A leucine on a loop of a PIN domain-containing protein from the Patescibacteria group sits where the two chains of a designed antibody Fv meet. That protein is our target, and the Fv is our binder. Every complex described here is a computer model, and every outcome is a prediction drawn from it.

Target sequence: MRIFVDSDVVVSSFLSQLGAAHFLLSITSIQIFISSLSKKGLETVIKRLGIGSDMLTTLIKNNLEVAILSESLSEIKESFKQYVLDENDAHILAGAKAAKANFLITYNVKDFKIEKIKQDLGILALTPGNFLQYLRSIE

Starting Fv, numbered sequentially along each chain: VH: QVQLVQSGAEVKKPGSSVKVSCKASGYTITDDQIHWVRQAPGQGLEWIGVIAPLYDKTAYNQKFKGRATITADKSTSTAYMELSSLRSEDTAVYYCARAGFFSGEYLYGLDVWGQGTLVTVSS VL: QIQLTQSPSSLSASVGDRVTITCSASSSVLYIYWYQQKPGKAPKAWIYKTSNLESGVPSRFSGSGSGTDYTLTISSLQPEDFATYYCQQLRSDIYTFGGGTKVEIK

Predicted starting complex, target first:
């Protein structure tokens, strides 16, 4: 099972070790992806928040895989803008597709055209909590 | 609808303990965190601690470590906060509140509050 | 842990006035949450994730800010806005509240 996590999920995992995001990112039986572009954005956000850069490096090394996005931002926007309300979020779908993800995990589900993503790409967009509930239902 | 209903007011002597209950309804208690917050008369809100009932993990305000114990009983959908070695300055209204673990739009905001439980500590 | 300083601790304003409450964090936070509390009542969730109004909150309320400095603004104060307002943040599972701002109508 392959999941792609939005950067808000990674940031949330640093804010609360008792929350769904932290628990999700600790699961070792699934492959958890971020993109190379998401990684760069995360480095900026954690610096602004005063979170140690070693926390992100450790998380990536131990728990995440990085899907490489080699297309330009304009190419990504052109290919994926139809799936998002803000074309600046198009790279999230590009990352999920590059990772061959079954699921896109985000707290901002409303920012995505979830029915079109499911229909066209076969990807299910869920919050961390809803995904954990799904995992419990299939055990 | 989601509700948190707390146990009734208590009068306690210094040195004793109190255990306040918080019954959750309208959702599955293991889906979210339960927090405890108190408010002394005429004072502000003071966070005591949290339990995530899904994996029975807790965190506490340093001020209350050693005195506060937060637990949950999943079978009855009830969380508890016990405060020991009570003093007169522990006189307060004690609230339980839900923070979203499952409903992540709030990102751990305290979206539902119990009605409060007055605990009076007097000799 | 992060400390929140609310200012002012209390204020008195007339109906129709613009009211601004500040919440300053001791270090950078991602989001601030706001709660309204009326005397004898439990707090109510009011603004979540800095700027999002809870269901049923009048549009005269707004929240803004980033980093260490956050505000709650009431554009035109109404009699029902008499309450105490608390800001809150979380980091590493530790929740902290500001000291509160009491808004009195006069």
């Amino acid at each position: 099972m392959r999941i792609f996590v939005d950067s808000d999920v990674v940031v949330s995992s640093f804010l609360s070790q008792l929350g769904a995001a932290h628990f999700l990112l600790s699961i070792t039986s699934i492959q958890i992806f971020i993109s190379s572009l998401s990684k760069k954005g995360l480095e900026t956000v954690i610096k602004r928040l005063g979170i140690g850069s070693d926390m992100l490096t450790t998380l990536i090394k131990n728990n995440l895989e990085v899907a490489i996005l080699s297309e330009s931002l304009s190419e990504i926007k052109e290919s994926f803008k139809q799936y998002v309300l803000d074309e600046n979020d198009a790279h999230i779908l590009a990352g999920a597709k590059a990772a061959k993800a079954n699921f896109l995990i985000t707290y901002n589900v409303k920012d995505f055209k979830i029915e079109k993503i499911k229909q066209d790409l076969g990807i299910l967009a869920l919050t961390p909590g809803n995904f954990l509930q799904y995992l419990r239902s299939i055990e | 609808q989601v509700q948190l209903v707390q146990s009734g007011a208590e009068v306690k002597k210094p040195g004793s303990s109190v255990k306040v209950s918080c019954k959750a309804s309208g959702y599955t208690i293991t889906d979210d965190q339960i927090h405890w917050v108190r408010q002394a008369p005429g004072q502000g809100l003071e966070w005591i601690g949290v339990i995530a009932p899904l994996y029975d993990k807790t965190a506490y305000n340093q001020k209350f470590k050693g005195r506060a114990t937060i637990t949950a009983d999943k079978s009855t959908s009830t969380a508890y906060m016990e405060l020991s070695s009570l003093r007169s300055e522990d006189t307060a209204v004690y609230y339980c509140a839900r923070a979203g673990f499952f409903s992540g739009e709030y990102l751990y905001g305290l979206d539902v509050w119990g009605q409060g439980t007055l605990v009076t500590v007097s000799s | 842990q992060i400390q929140l300083t609310q200012s002012p601790s209390s204020l008195s304003a007339s109906v129709g006035d613009r009211v601004t409450i500040t919440c300053s964090a001791s270090s950078s936070v991602l989001y601030i949450y706001w709660y309204q509390q009326k005397p004898g009542k439990a707090p109510k969730a009011w603004i979540y994730k800095t700027s999002n109004l809870e269901s049923g909150v009048p549009s005269r309320f707004s929240g803004s800010g980033s980093g260490t400095d956050y505000t709650l603004t009431i554009s035109s104060l109404q009699p029902e806005d008499f309450a105490t307002y608390y800001c809150q943040q979380l980091r590493s599972d530790i929740y902290t509240f500001g000291g509160g701002t009491k808004v009195e109508i006069k």

The leucine is target L18, in the L15–G19 stretch. Each mutant is built from and compared with the current lead, initially the starting Fv.

What happens with heavy-chain Y55S/Y108H and light-chain D93M? Y55 touches target L18 and F23, and Y108 hydrogen-bonds to target S12 and Y107. D93, in CDR-L3, hydrogen-bonds to target S16 and the backbone of L15, Q17 and L18.

Prediction: The mutant ranks lower, with no reliable pose. Losing aromatic bulk, the aspartate's bonds or both could be responsible.

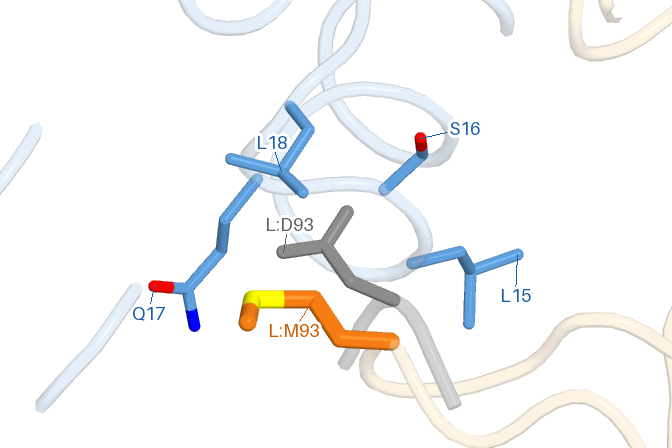
Light-chain D93M beside target L15–L18, with the old side chain gray, the new one orange and the target blue. Only one of the repeated predictions is pictured each time, with dashes for its possible hydrogen bonds; the text follows the consensus of the predictions, so the two can differ.

How about heavy-chain L107H with light-chain D93I? L107, in CDR-H3, rests against target Y107, while D93 holds the L18 loop.

Prediction: Predicted affinity falls, and the binding geometry is uncertain. Isoleucine's side chain cannot accept hydrogen bonds, and histidine makes a greasy contact more polar, so either may contribute.

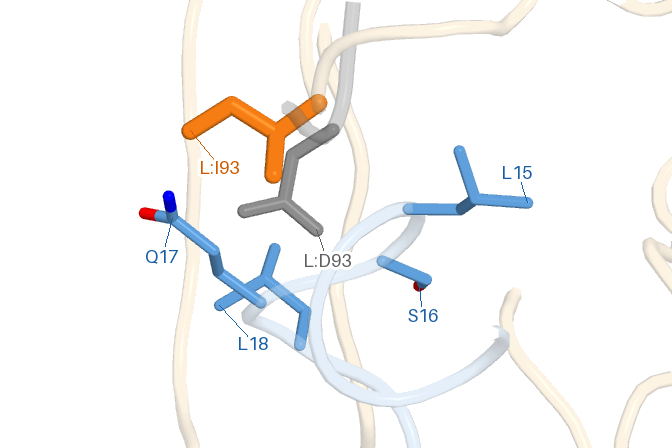
Light-chain D93I with target L15, S16, Q17 and L18.

What if light-chain D93I comes with heavy-chain Q33F/F102N instead? Q33, in CDR-H1, hydrogen-bonds to the target L18 backbone. F102, in CDR-H3, lies against target G129, N130 and Q133.

Prediction: The combination is predicted to be harmful. No dependable pose emerges, but the chemistry suggests a mismatch: nonpolar groups replace hydrogen-bonding ones, and an amide replaces a packing ring.

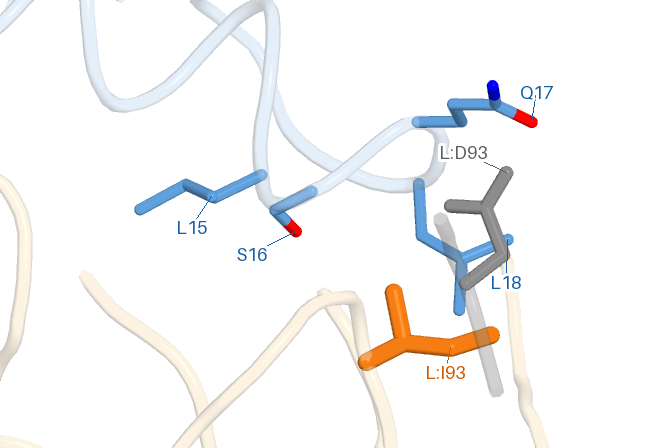
Light-chain D93I next to the target's L15–L18 stretch.

What does heavy-chain Y55F/Y108N do? Y55, in CDR-H2, hydrogen-bonds to the target L18 backbone. Y108, in CDR-H3, covers target S16 and G19 besides bonding to S12 and Y107.

Prediction: The ranking is about unchanged, and the current lead stays. Neither tyrosine hydroxyl may be essential, though the pose is too uncertain for contacts to explain the result.

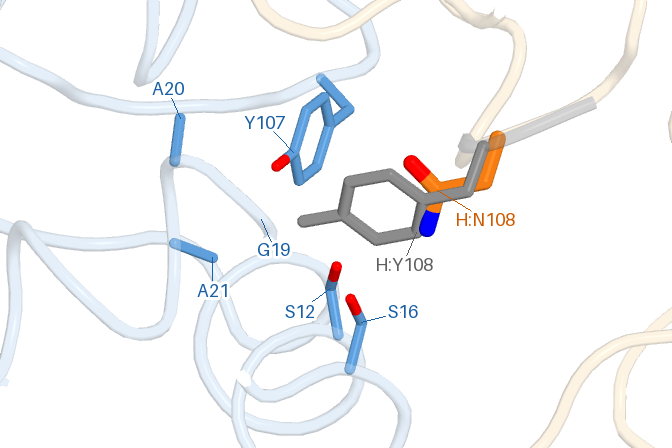
Heavy-chain Y108N among target S12, S16, G19, A20, A21 and Y107.

How does heavy-chain K57W fare with light-chain D93L? K57, in CDR-H2, leans on target L18, whose backbone D93 engages.

Prediction: This pair comes out behind, without a settled pose. Leucine roughly matches aspartate's shape but lacks its polarity, and tryptophan may crowd the loop.

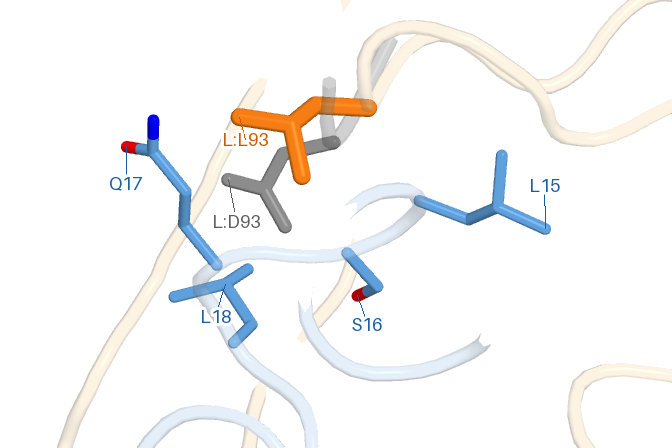
Light-chain D93L alongside target L15–L18.

What about heavy-chain V50E/F102Q? V50, in CDR-H2, touches target L18, and F102 meets the target helix at G129.

Prediction: The modelled interaction gets weaker, and the new contacts cannot be trusted. A charge beside leucine and the loss of an aromatic ring are both plausible costs.

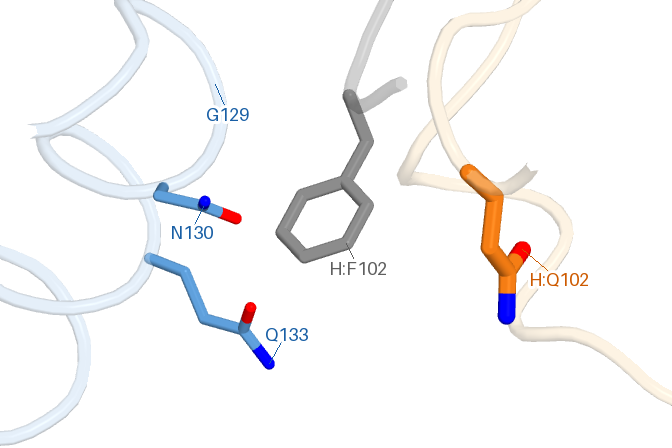
Heavy-chain F102Q, laid onto the earlier design's pose, near target G129, N130 and Q133.

What follows from light-chain L30I/R91S? L30, in CDR-L1, contacts target L15 and L49, while R91, in CDR-L3, hydrogen-bonds to the target L49 backbone.

Prediction: The pair is predicted to be harmless, ranking about level, and is not kept. I30 retains both leucine contacts and adds target V11, whereas S91 loses the bond and only grazes target L15. Elsewhere, heavy-chain D31 gains a hydrogen bond to target Q133, and light-chain D93 stops packing against target Q17. Gains and losses may cancel.

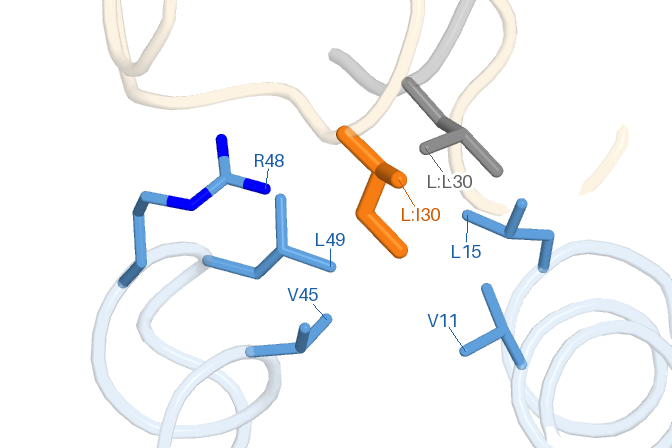
Light-chain L30I facing target V11, L15, V45, R48 and L49.

Where does heavy-chain K57V/F102D land? The lysine lies along target L18, and the phenylalanine against target G129, N130 and Q133.

Prediction: It ranks lower and has no convincing pose. Valine may be too short to reach the leucine, and aspartate probably cannot replace a broad nonpolar face.

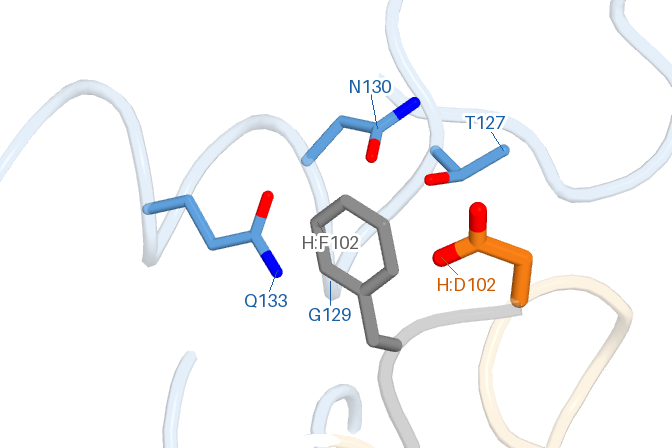
Heavy-chain F102D near target T127, G129, N130 and Q133.

What of heavy-chain T58Y with light-chain D93K? T58, in CDR-H2, only brushes target L18, while D93 bonds along that loop.

Prediction: Predicted affinity drops, leaving the pose unclear. Lysine reverses the charge and donates hydrogen bonds where the loop likely wants an acceptor, although the bulky tyrosine could also matter.

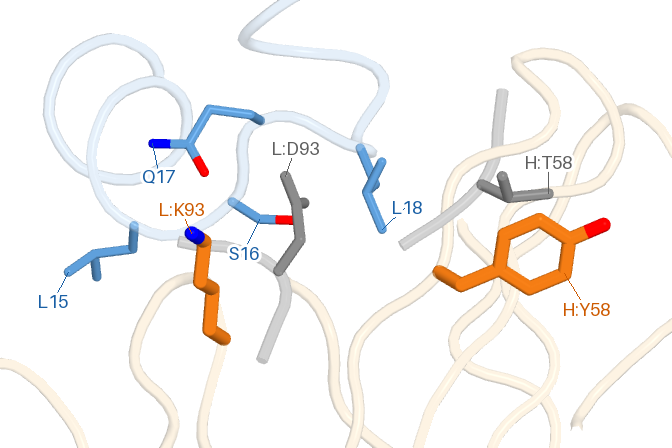
Light-chain D93K and heavy-chain T58Y around target L15–L18.

How does heavy-chain A59L/F101A compare? A59, in CDR-H2, hardly reaches target L18. F101, in CDR-H3, nestles against target G19, A20 and L132.

Prediction: The mutant comes out behind. Its placement is unreliable, but alanine would probably leave a gap where the ring sits. The effect of A59L cannot be separated out.

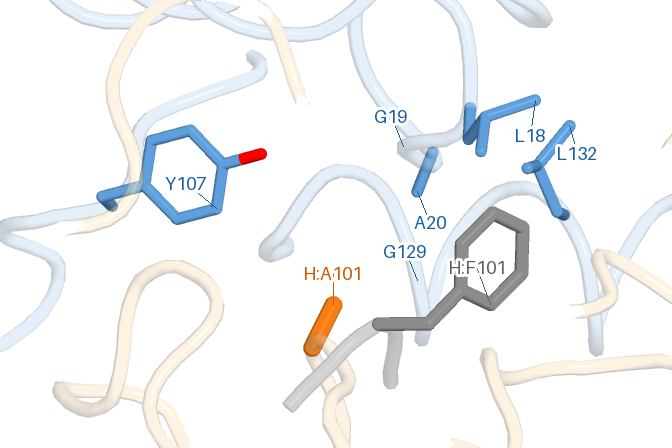
Heavy-chain F101A amid target L18, G19, A20, Y107, G129 and L132.

And heavy-chain F101N with light-chain D93L? F101 bridges target A20 and L132, and D93 supplies polar contacts around target S16.

Prediction: The modelled interaction weakens, with no clear pose. Each position plausibly receives the chemistry that would better suit the other.

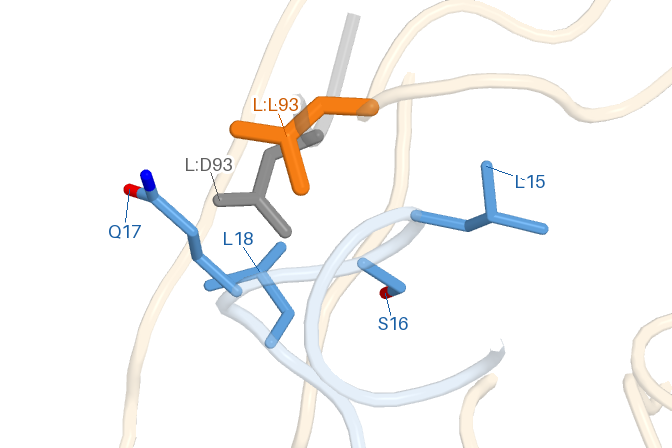
Light-chain D93L with target L15, S16, Q17 and L18.

What comes of heavy-chain L107V and light-chain S28G? L107 meets the ring of target Y107, and S28, in CDR-L1, skims target R48 and L49.

Prediction: Together they are predicted to be harmful, and the geometry is doubtful. Valine may fall short of the ring, or glycine may loosen its loop.

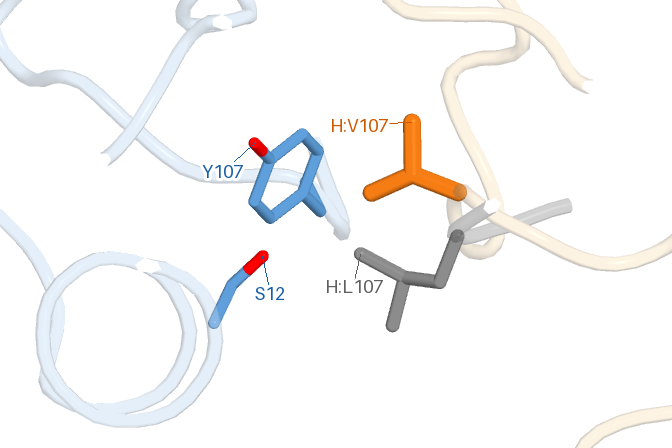
Heavy-chain L107V beside target S12 and Y107.

What happens when heavy-chain Y55F joins light-chain L30Y/S92N? Y55 contacts target L18 and F23, and L30 touches target L15 and L49. S92, in CDR-L3, shares a backbone-to-backbone hydrogen bond with target L15.

Prediction: Predicted affinity rises sharply, and this mutant becomes the current lead. Y30 keeps both leucine contacts, adds packing against target D8 and V11, and hydrogen-bonds to D8. F55 keeps target F23 but lets go of L18, while N92 preserves the backbone bond.

Elsewhere, heavy-chain E105 and light-chain K49 gain hydrogen bonds to the backbone of target K110 and Y107, respectively. Heavy-chain Y108 loses its bond to target S12, and light-chain D93 its packing against target Q17. Y30 is a tempting explanation, since its ring spans a nonpolar patch and its hydroxyl can reach a polar edge, but no mutant isolates it.

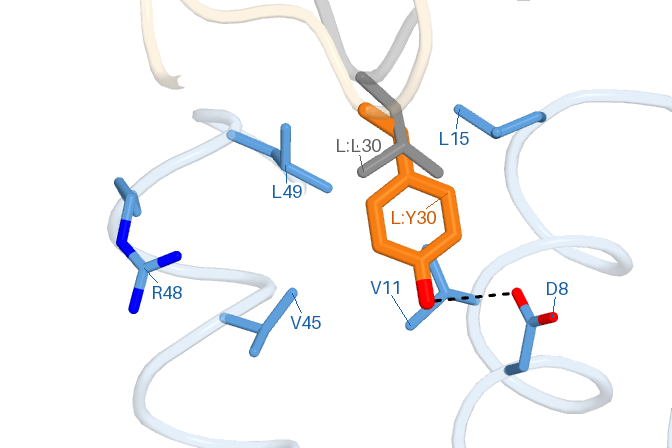
Light-chain L30Y facing target D8, V11, L15, V45, R48 and L49.

What do heavy-chain Y108F and light-chain L90V do? In the current lead, Y108 rests on target S12, S16 and G19 without hydrogen bonds. L90, in CDR-L3, contacts target L15.

Prediction: The mutant ranks higher and takes over as the current lead. F108 sits against target S12, L15 and S16, while V90 makes only glancing contact with L15. Shedding an unpaired hydroxyl may help, and the smaller valine may give the ring room, but neither mutation is tested alone.

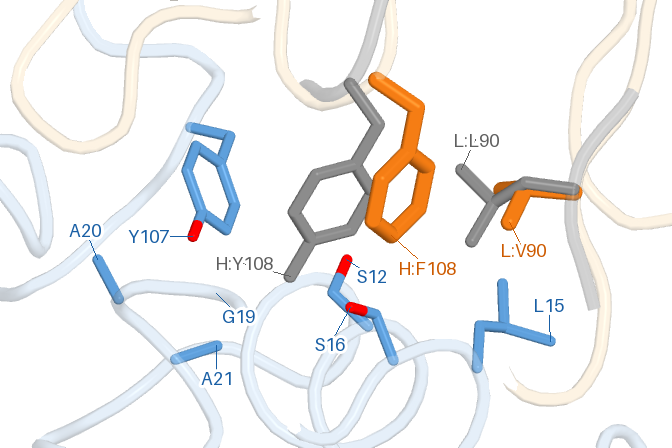
Heavy-chain Y108F and light-chain L90V near target S12, L15, S16, G19 and Y107.

The best design overall carries heavy-chain Y55F/Y108F and light-chain L30Y/L90V/S92N. It ranks far higher than the start, with a confidently modelled interface.

Final sequence: VH: QVQLVQSGAEVKKPGSSVKVSCKASGYTITDDQIHWVRQAPGQGLEWIGVIAPLFDKTAYNQKFKGRATITADKSTSTAYMELSSLRSEDTAVYYCARAGFFSGEYLFGLDVWGQGTLVTVSS VL: QIQLTQSPSSLSASVGDRVTITCSASSSVYYIYWYQQKPGKAPKAWIYKTSNLESGVPSRFSGSGSGTDYTLTISSLQPEDFATYYCQQVRNDIYTFGGGTKVEIK

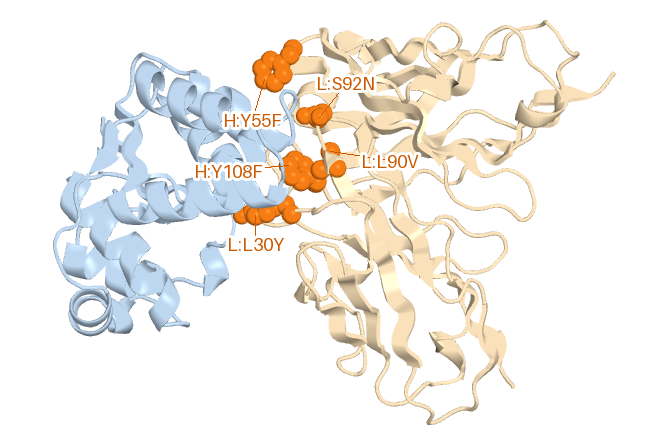
The final complex, with the target pale blue, the binder pale orange and side chains that differ from the start as orange spheres.

So what does this target want? Along its L15–L18 stretch, the predictions favor hydrogen-bonding partners: light-chain D93, the backbone of light-chain N92, and heavy-chain Q33. Around these they favor aromatic rings, with heavy-chain F55 on target F23, heavy-chain F101 and F102 on the helix bearing target L132, and heavy-chain F108 by target L15. Light-chain Y30 covers target V11, L15, V45 and L49, and still touches D8, though without the hydrogen bond.

Heavy-chain L107 supplies nonpolar reach to target Y107. Acidic side chains complete the final model, with heavy-chain D31 and E105 forming salt bridges to target R136 and K110, respectively.

The predictions disfavor nonpolar or positive replacements for light-chain D93, and smaller or polar ones for heavy-chain F101, F102 and L107. Those mutations always come with others, so the case against them rests on a recurring pattern.